The target is an RNA-binding protein.

Target sequence: MELVIKDRLYIPALLPKEGNFRQFNTKKEILRKIEITSEERECVGLKENQETKRIEWDTEKEVPLLIEFTSEEMNYLKQSFEKISDEQLPDDMWTVVEKIYNAIQDGKTE

Starting nanobody, numbered sequentially along the chain: DVQLQASGGGSVQAGGSLRLSCVASQNLDDSQIVGWYRQVPGSQRERVALIFNGLIDDAGSVEGRFTISRDNAKNSIYLQMNNLKPEDSAVYYCRALYDDPYWGQGTQVTVSS

A model of the two together, with the target as the first chain:
């Protein structure tokens, strides 16, 4: 699947803070895979505006991350999103959830 | 359990300002989705502003008049409301998503014309 920087900022906020040791390790690997590297930060000029406290970057310079999650990682993401499915969140966050859900369904049909 | 204590509501004339505060009983970090919602009687709770991982999501209805911030060292979330209008009158609820959702008890904001 392809993730943009906005997706990679949203996903950590959608994951549980607690879990057993296996869930902790799965979460840690997901976070490692989606981490915005120092090179990427420099390329897109990722920074916090000190007056507005908003994170800013040049979306025209970003390159989507082509990523594969394992079946265990996809299962963890699915379970994490189900826990928050009743929350009133912005449509942009649900768009990220939908993107990942669609990738799960495509994997099952293959 | 997480407890959220909201404060700072009150009565103000149109064009005035208020600052809402919310103190959490457990540590906050940048990855948590936190923010403010509001509710007029008979309506669903409306998102006002959320902050997570340096991203801020403001409702269009507030037209940039409100500024959300957080101070993780104080376990606190703030909403600075400027140029208040009578349509901003509502009960304002802070919210934090740790693993389960938690709501503050609400604080009433009343804006007179």
């Amino acid at each position: 699947m392809e993730l943009v920087i906005k997706d990679r900022l949203y996903i950590p906020a959608l994951l549980p803070k607690e879990g057993n040791f296996r869930q902790f390790n799965t979460k840690k690997e997901i976070l490692r895979k989606i981490e915005i590297t120092s090179e990427e930060r420099e390329c897109v000029g990722l920074k916090e505006n000190q007056e507005t406290k908003r994170i800013e970057w040049d979306t025209e310079k970003e390159v989507p991350l082509l990523i594969e999650f394992t079946s265990e990682e996809m299962n963890y993401l699915k379970q994490s999103f189900e826990k928050i499915s009743d929350e009133q969140l912005p449509d942009d966050m649900w768009t990220v959830v939908e993107k990942i859900y669609n990738a799960i369904q495509d994997g099952k049909t293959e | 359990d997480v407890q959220l204590q909201a404060s700072g509501g009150g009565s103000v004339q149109a064009g005035g300002s208020l600052r809402l505060s919310c103190v959490a009983s457990q540590n906050l970090d940048d990855s948590q989705i936190v923010g403010w919602y509001r509710q007029v009687p008979g309506s669903q709770r409306e998102r006002v502003a959320l902050i997570f991982n340096g991203l801020i999501d403001d409702a269009g209805s507030v037209e940039g008049r409100f500024t959300i911030s957080r101070d993780n060292a104080k376990n606190s979330i703030y909403l600075q409301m400027n140029n208040l209008k009578p349509e901003d009158s509502a009960v304002y609820y802070c919210r934090a998503l740790y693993d389960d959702p938690y709501w503050g008890q609400g604080t009433q904001v009343t804006v007179s014309s």

All structures and outcomes here are computed predictions, and real binding may differ.

Round 1 made the edit I33T in the binder's CDR1, where Ile33 lay against the target's Ala13, Leu89 and Met93. The predicted effect was strongly negative. The complex could no longer be modelled reliably, perhaps because a smaller, polar threonine suited this hydrophobic patch poorly.

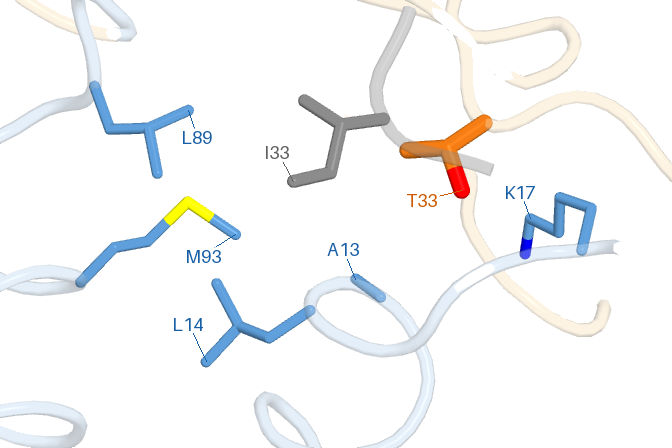
I33T beside target Ala13, Leu89 and Met93, with the old side chain gray, the new one orange and target residues blue. Here and below, any dashes link polar atoms that lie close in one sampled model; the text follows the consensus of the predictions, so the two can differ.

Round 2 tried L55R+D57E+D58S in CDR2. Leu55 had touched the target's Leu9, Tyr10 and Trp57, Asp57 had met its Pro90, and Asp58 had formed a salt bridge with its Arg54. Predicted affinity fell sharply, and no dependable binding mode emerged. Placing a charged arginine among hydrophobic side chains was a plausible cause, though the edits were not tested separately.

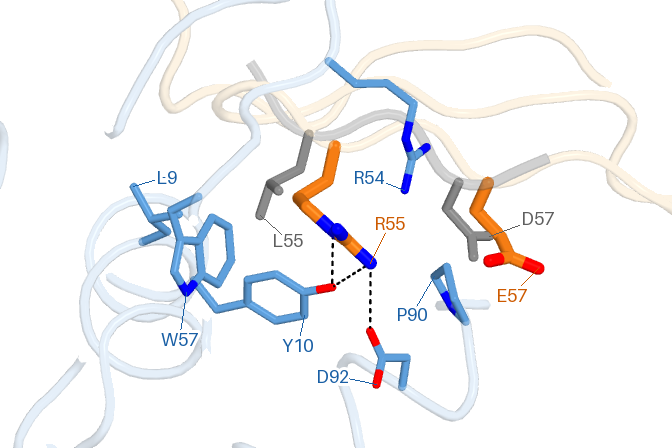
L55R and D57E with target Leu9, Tyr10, Trp57 and Pro90.

Round 3 changed the same leucine alone, with L55I. This was predicted to be advantageous, and the design became the running best. The isoleucine kept the target's Leu9 and Tyr10 and exchanged Trp57 for the target's own Ile55. Still hydrophobic but branched nearer the backbone, it may have fitted better beside that strand.

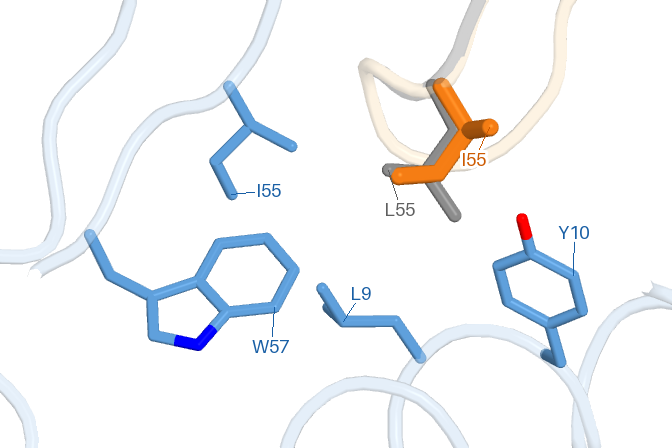
L55I with target Leu9, Tyr10, Ile55 and Trp57.

Round 4 combined Q32Y+D57H+D58Y. Gln32 in CDR1 had rested against target Lys17, while the aspartates had engaged target Pro90 and Arg54. Predicted affinity increased, and all three edits were carried forward. Tyr32 stayed on Lys17, and His57 kept Pro90 while adding contact with target Asp92 and a hydrogen bond to target Tyr10. Tyr58 only grazed Arg54, which now formed a salt bridge with the binder's framework Glu63. Removing a negative charge near Asp92 may have helped, but the gain belonged to the set.

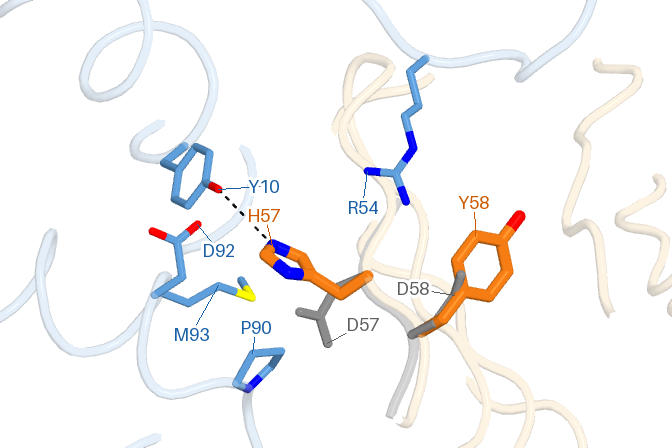
D57H and D58Y with target Tyr10, Arg54, Pro90 and Asp92.

In round 5, Y32E+Y58W+L97G replaced the tyrosines next to target Lys17 and Arg54, along with a CDR3 leucine that contacted target Ile84 and Glu87. The combination was predicted to be harmful. Glu32 touched Lys17 without forming a salt bridge, and neither Trp58 nor Gly97 held a lasting contact. The binder's Ile56 also lost its backbone hydrogen bond to Arg54. Stripping away the leucine's hydrophobic surface probably contributed.

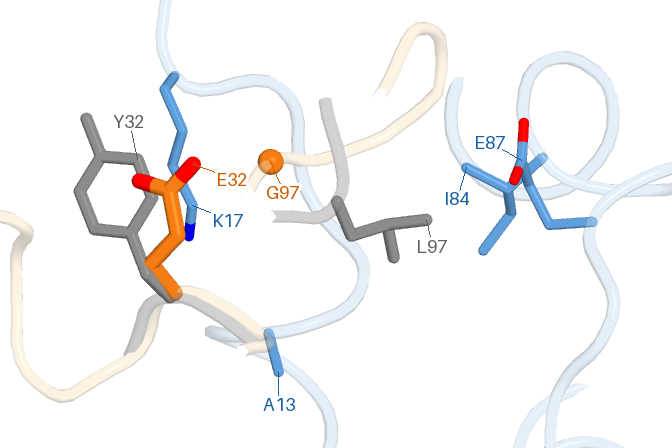
L97G and Y32E with target Lys17, Ile84 and Glu87.

Round 6 tested S31N+L97M+Y98S. Ser31 in CDR1 had touched target Pro12 and hydrogen-bonded to target Lys17 through both backbone and side chain. Besides Leu97's contacts, CDR3 had Tyr98 lying across the target's Leu14, Leu15, Pro16 and Ile84 and bonding to the backbone of its Leu14 and Ser80. The edits were predicted to be tolerated, and the running best stayed. Asn31 lost the side-chain bond, Met97 retained only Glu87, and Ser98 had no stable partner. The contacts did not explain why such losses cost so little.

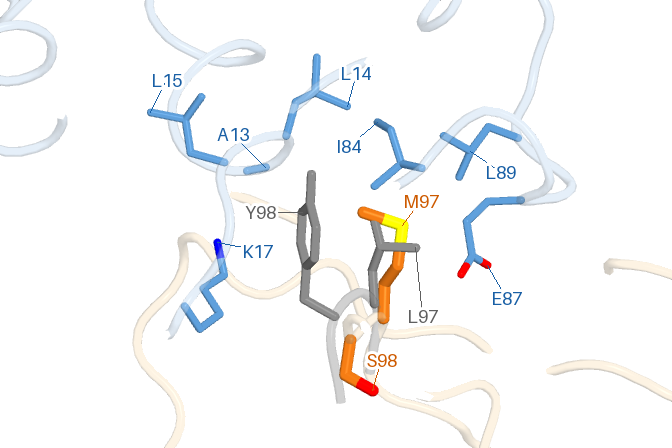
Y98S and L97M with target Leu14, Leu15, Ile84 and Glu87.

Round 7 introduced Y32W+I55M+H57K. Tyr32 had contacted target Lys17, the binder's Ile55 had met target Tyr10 and Ile55, and His57 had engaged target Tyr10, Pro90 and Asp92. Predicted affinity was much lower. Trp32 only brushed Lys17, Met55 returned to the original leucine's partners, and Lys57 added a salt bridge to Asp92. However, the binder's Ser31, Ile56 and Tyr98 all lost hydrogen bonds, suggesting a wider shift that the new charge pair could not offset.

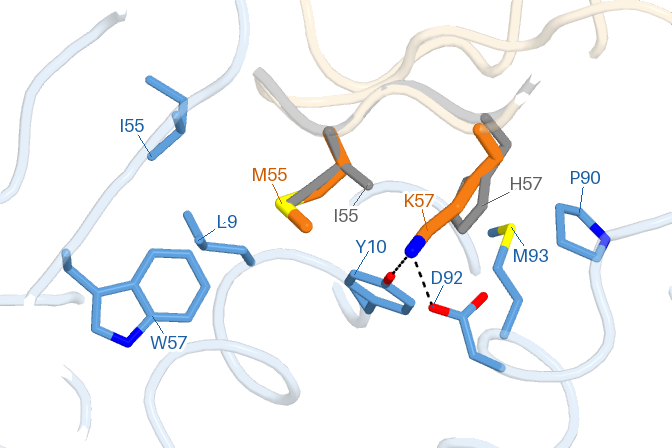
H57K and I55M with target Tyr10, Ile55, Trp57 and Asp92.

Round 8 applied Y32W+D100G+P101G, changing the tyrosine on target Lys17 and two CDR3 residues that had no lasting target contact. The predicted effect was positive, making this the running best. Trp32 lay against Lys17, now joined by the binder's Tyr98, although binder Arg95 lost its salt bridge to target Glu87. The glycines made no steady contacts. Their flexibility may have let CDR3 settle, but their share could not be separated from the tryptophan's.

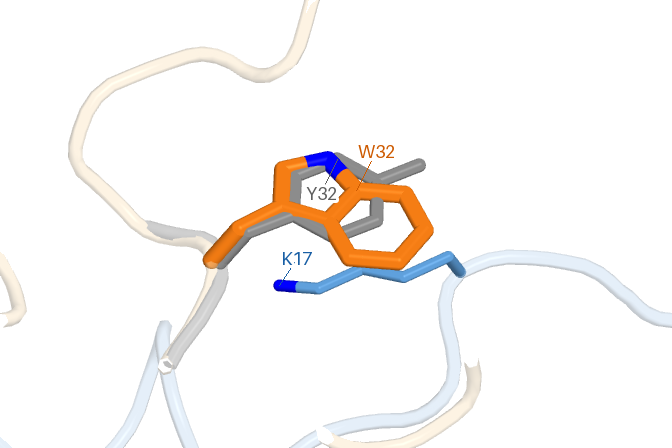
Y32W beside target Lys17.

Round 9 examined F52Y+G54W+Y98A. In CDR2, Phe52 had sat among target Tyr10, Ala13 and Met93, and Gly54 had paired backbone to backbone with target Ile55. Tyr98 had covered the target from Leu14 to Lys17, plus Ile84. The set was predicted to be very damaging. Tyr52 gained hydrogen bonds to the target backbone but left Tyr10 and Met93, Trp54 kept the pairing and reached target Glu48, and Ala98 merely skimmed target Glu87. Lost aromatic packing may have outweighed the additions.

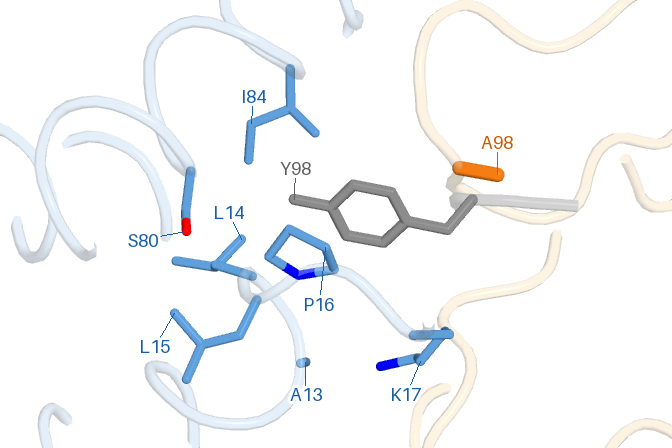
Y98A with target Leu14, Leu15, Pro16, Lys17 and Ile84.

Round 10 brought S31L+L97Y+Y98F, altering the serine bonded to target Lys17, the leucine by target Ile84 and Glu87, and the tyrosine bonded to target Leu14. Predicted affinity decreased. Leu31 and Phe98 lacked hydroxyls and lost their side-chain hydrogen bonds. Tyr97 reached target Leu89 and bonded to the backbone of target Gln88, but neither CDR3 ring touched Ile84. Those losses offered a likely explanation, though similar ones had been tolerated in round 6.

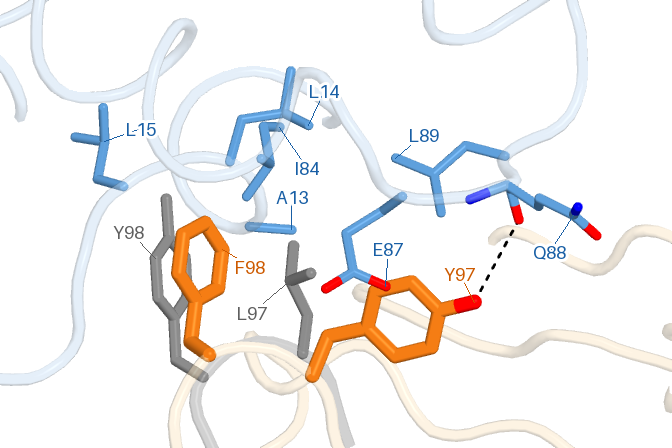
Y98F and L97Y with target Leu14, Ile84, Gln88 and Leu89.

In round 11, S31A+I33L+F52I changed Ser31, by target Pro12 and Lys17, together with Ile33 and Phe52, which shared target Ala13 and Met93. These edits were predicted to be severely harmful. No trustworthy arrangement of the complex was found. Reshaping neighbouring hydrophobic residues while removing a hydroxyl may have loosened too much at once.

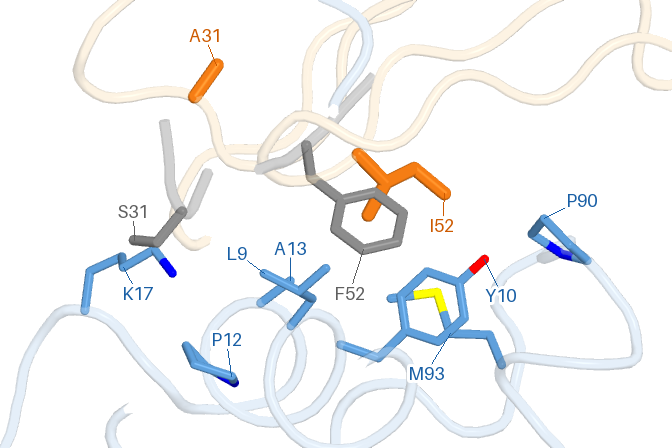
F52I and S31A with target Tyr10, Pro12, Ala13, Lys17 and Met93.

Round 12 made the single edit I33W, at the isoleucine touching target Ala13 and Met93. Predicted affinity was lower. The tryptophan reached target Leu89 and kept Met93 but left Ala13, while the binder's Ser31 and Tyr98 lost interactions with target Lys17. The ring was probably too bulky. Together with round 1, this suggested that both size and hydrophobicity mattered here.

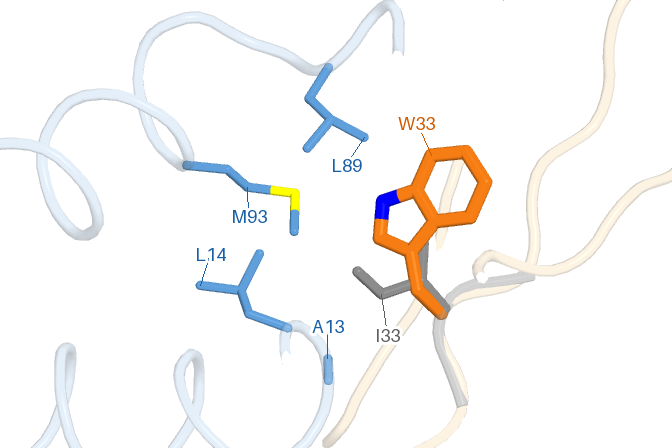
I33W with target Ala13, Leu89 and Met93.

Round 13 tried I33L+F52I+L97Y, revisiting the pair on target Ala13 and Met93 and the leucine on target Ile84 and Glu87. The predicted effect was negative. Leu33 lost Ala13, Ile52 lost Met93, and Tyr97 again traded Ile84 for target Gln88 and Leu89. Hydrophobic character alone seemed insufficient without a matching shape.

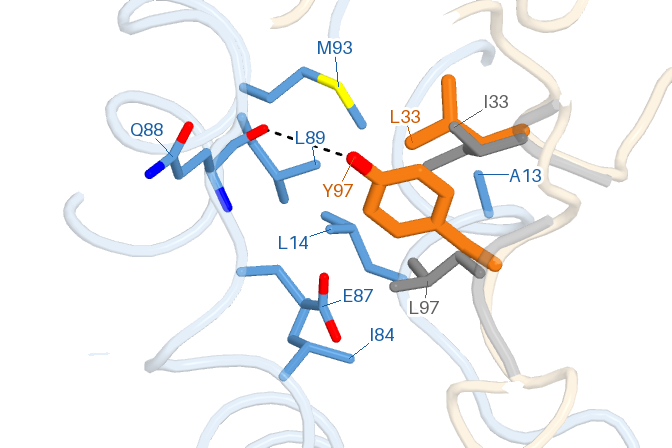
L97Y and I33L with target Ala13, Ile84, Gln88, Leu89 and Met93.

Round 14 tested L50I, at a CDR2 leucine resting on target Pro90. It was predicted to be harmless, leaving the running best in place. Isoleucine made the same contact, so either side chain apparently covered the proline adequately.

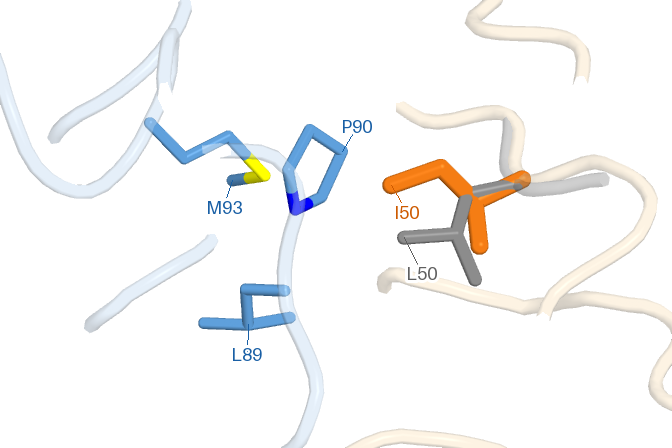
L50I with target Leu89, Pro90 and Met93.

In round 15, H57L replaced the histidine that bonded to target Tyr10 and touched target Pro90 and Asp92. Predicted affinity was essentially unchanged, and the edit was not kept. Leu57 held Pro90 and gained target Met93 while giving up Tyr10 and Asp92, and the binder's Glu63 lost its salt bridge. Hydrophobic contact may have compensated for the polar interactions.

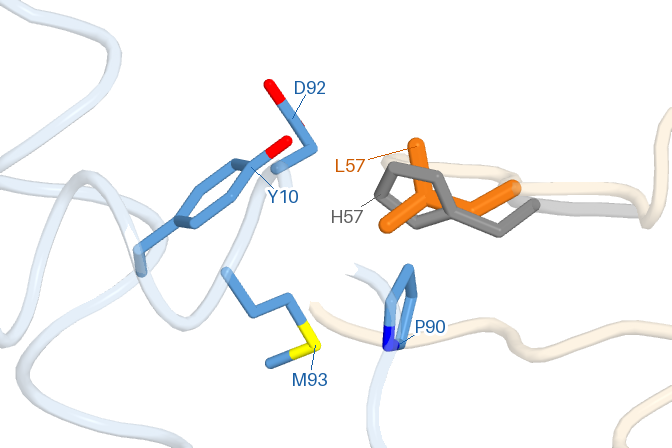
H57L with target Tyr10, Pro90, Asp92 and Met93.

Round 16 combined F52Q+I56D+H57Y. Phe52 and His57 had both met target Tyr10, while Ile56 had lain along target Lys53 and Arg54, its backbone bonded to the latter. Predicted affinity dropped steeply. The binder could not be placed with any certainty, possibly because two hydrophobic CDR2 side chains had become polar.

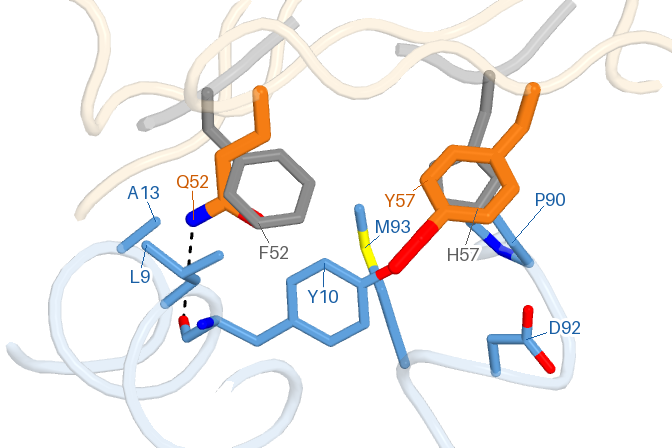
H57Y and F52Q with target Tyr10, Ala13, Pro90 and Met93.

Round 17 isolated Y98R, at the tyrosine spanning target Leu14 to Lys17 and Ile84. The edit was predicted to be damaging. Arginine made only glancing contact with target Leu15 and Pro16, and the binder's Leu97 slipped off Ile84. Since serine had been tolerated in round 6, albeit alongside other edits, a long charged side chain in a largely hydrophobic site may have mattered as much as losing the ring.

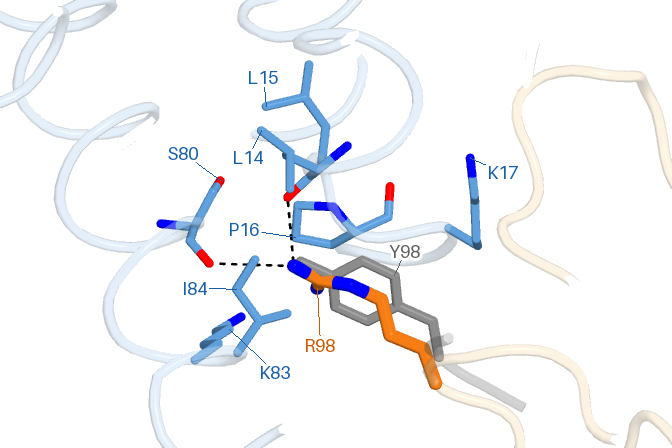
Y98R with target Leu14, Leu15, Pro16 and Ile84.

Round 18 applied S31Y+L50I+F52E, at residues contacting target Pro12 and Lys17, target Pro90, and target Tyr10, Ala13 and Met93, respectively. The predicted effect was heavily negative. All three kept their neighbours, though Tyr31 lost the side-chain bond to Lys17 and CDR3's hold on target Leu14 and Ile84 weakened. With L50I harmless alone, burying glutamate's charge was a likely cause, but S31Y could also have contributed.

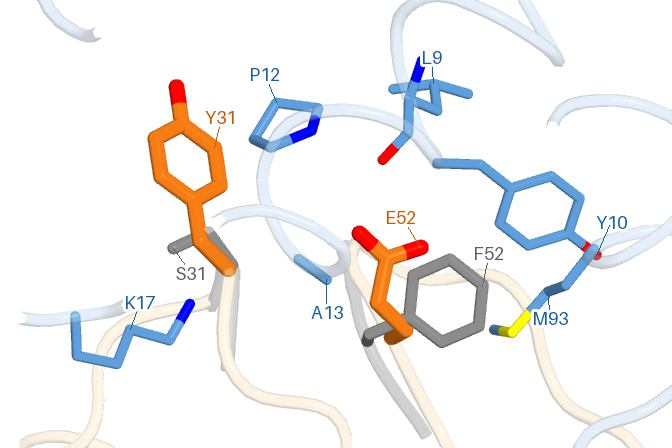
F52E and S31Y with target Tyr10, Pro12, Ala13, Lys17 and Met93.

The best design overall came from round 8 and carried Q32W+L55I+D57H+D58Y+D100G+P101G relative to the start. Its predicted affinity was far higher than the starting nanobody's, and its interface was modelled with confidence.

Final sequence: DVQLQASGGGSVQAGGSLRLSCVASQNLDDSWIVGWYRQVPGSQRERVALIFNGIIHYAGSVEGRFTISRDNAKNSIYLQMNNLKPEDSAVYYCRALYDGGYWGQGTQVTVSS

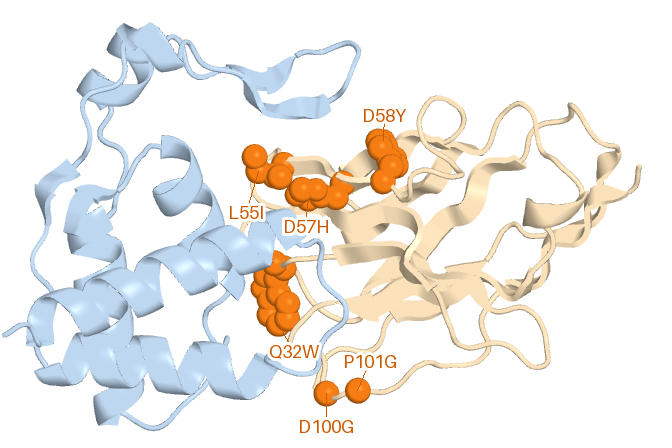
The final complex, with the target pale blue, the binder pale orange and side chains that differ from the start as orange spheres.

Against this target, the predictions favored closely fitted hydrophobic side chains around its Tyr10, Ala13 and Met93: isoleucine at binder positions 33 and 55, and phenylalanine at 52, although 52 was never edited alone. Backbone hydrogen bonds from binder Asn53's neighbours Gly54 and Ile56 held CDR2 along the target's strand at Arg54 and Ile55. Near target Pro90, binder position 50 accepted leucine or isoleucine, and 57 accepted histidine or leucine. Around target Lys17, the best design used binder Ser31 and an aromatic residue at 32, while its Leu97 and Tyr98 covered target Ile84 and the Leu14 to Pro16 stretch, with glycines at 100 and 101. The predictions argued against a polar or oversized residue at 33, arginine at 98, and combinations that put charge at 52 or 55. They also gave no reason to trade hydrophobic fit for an extra salt bridge or hydrogen bond.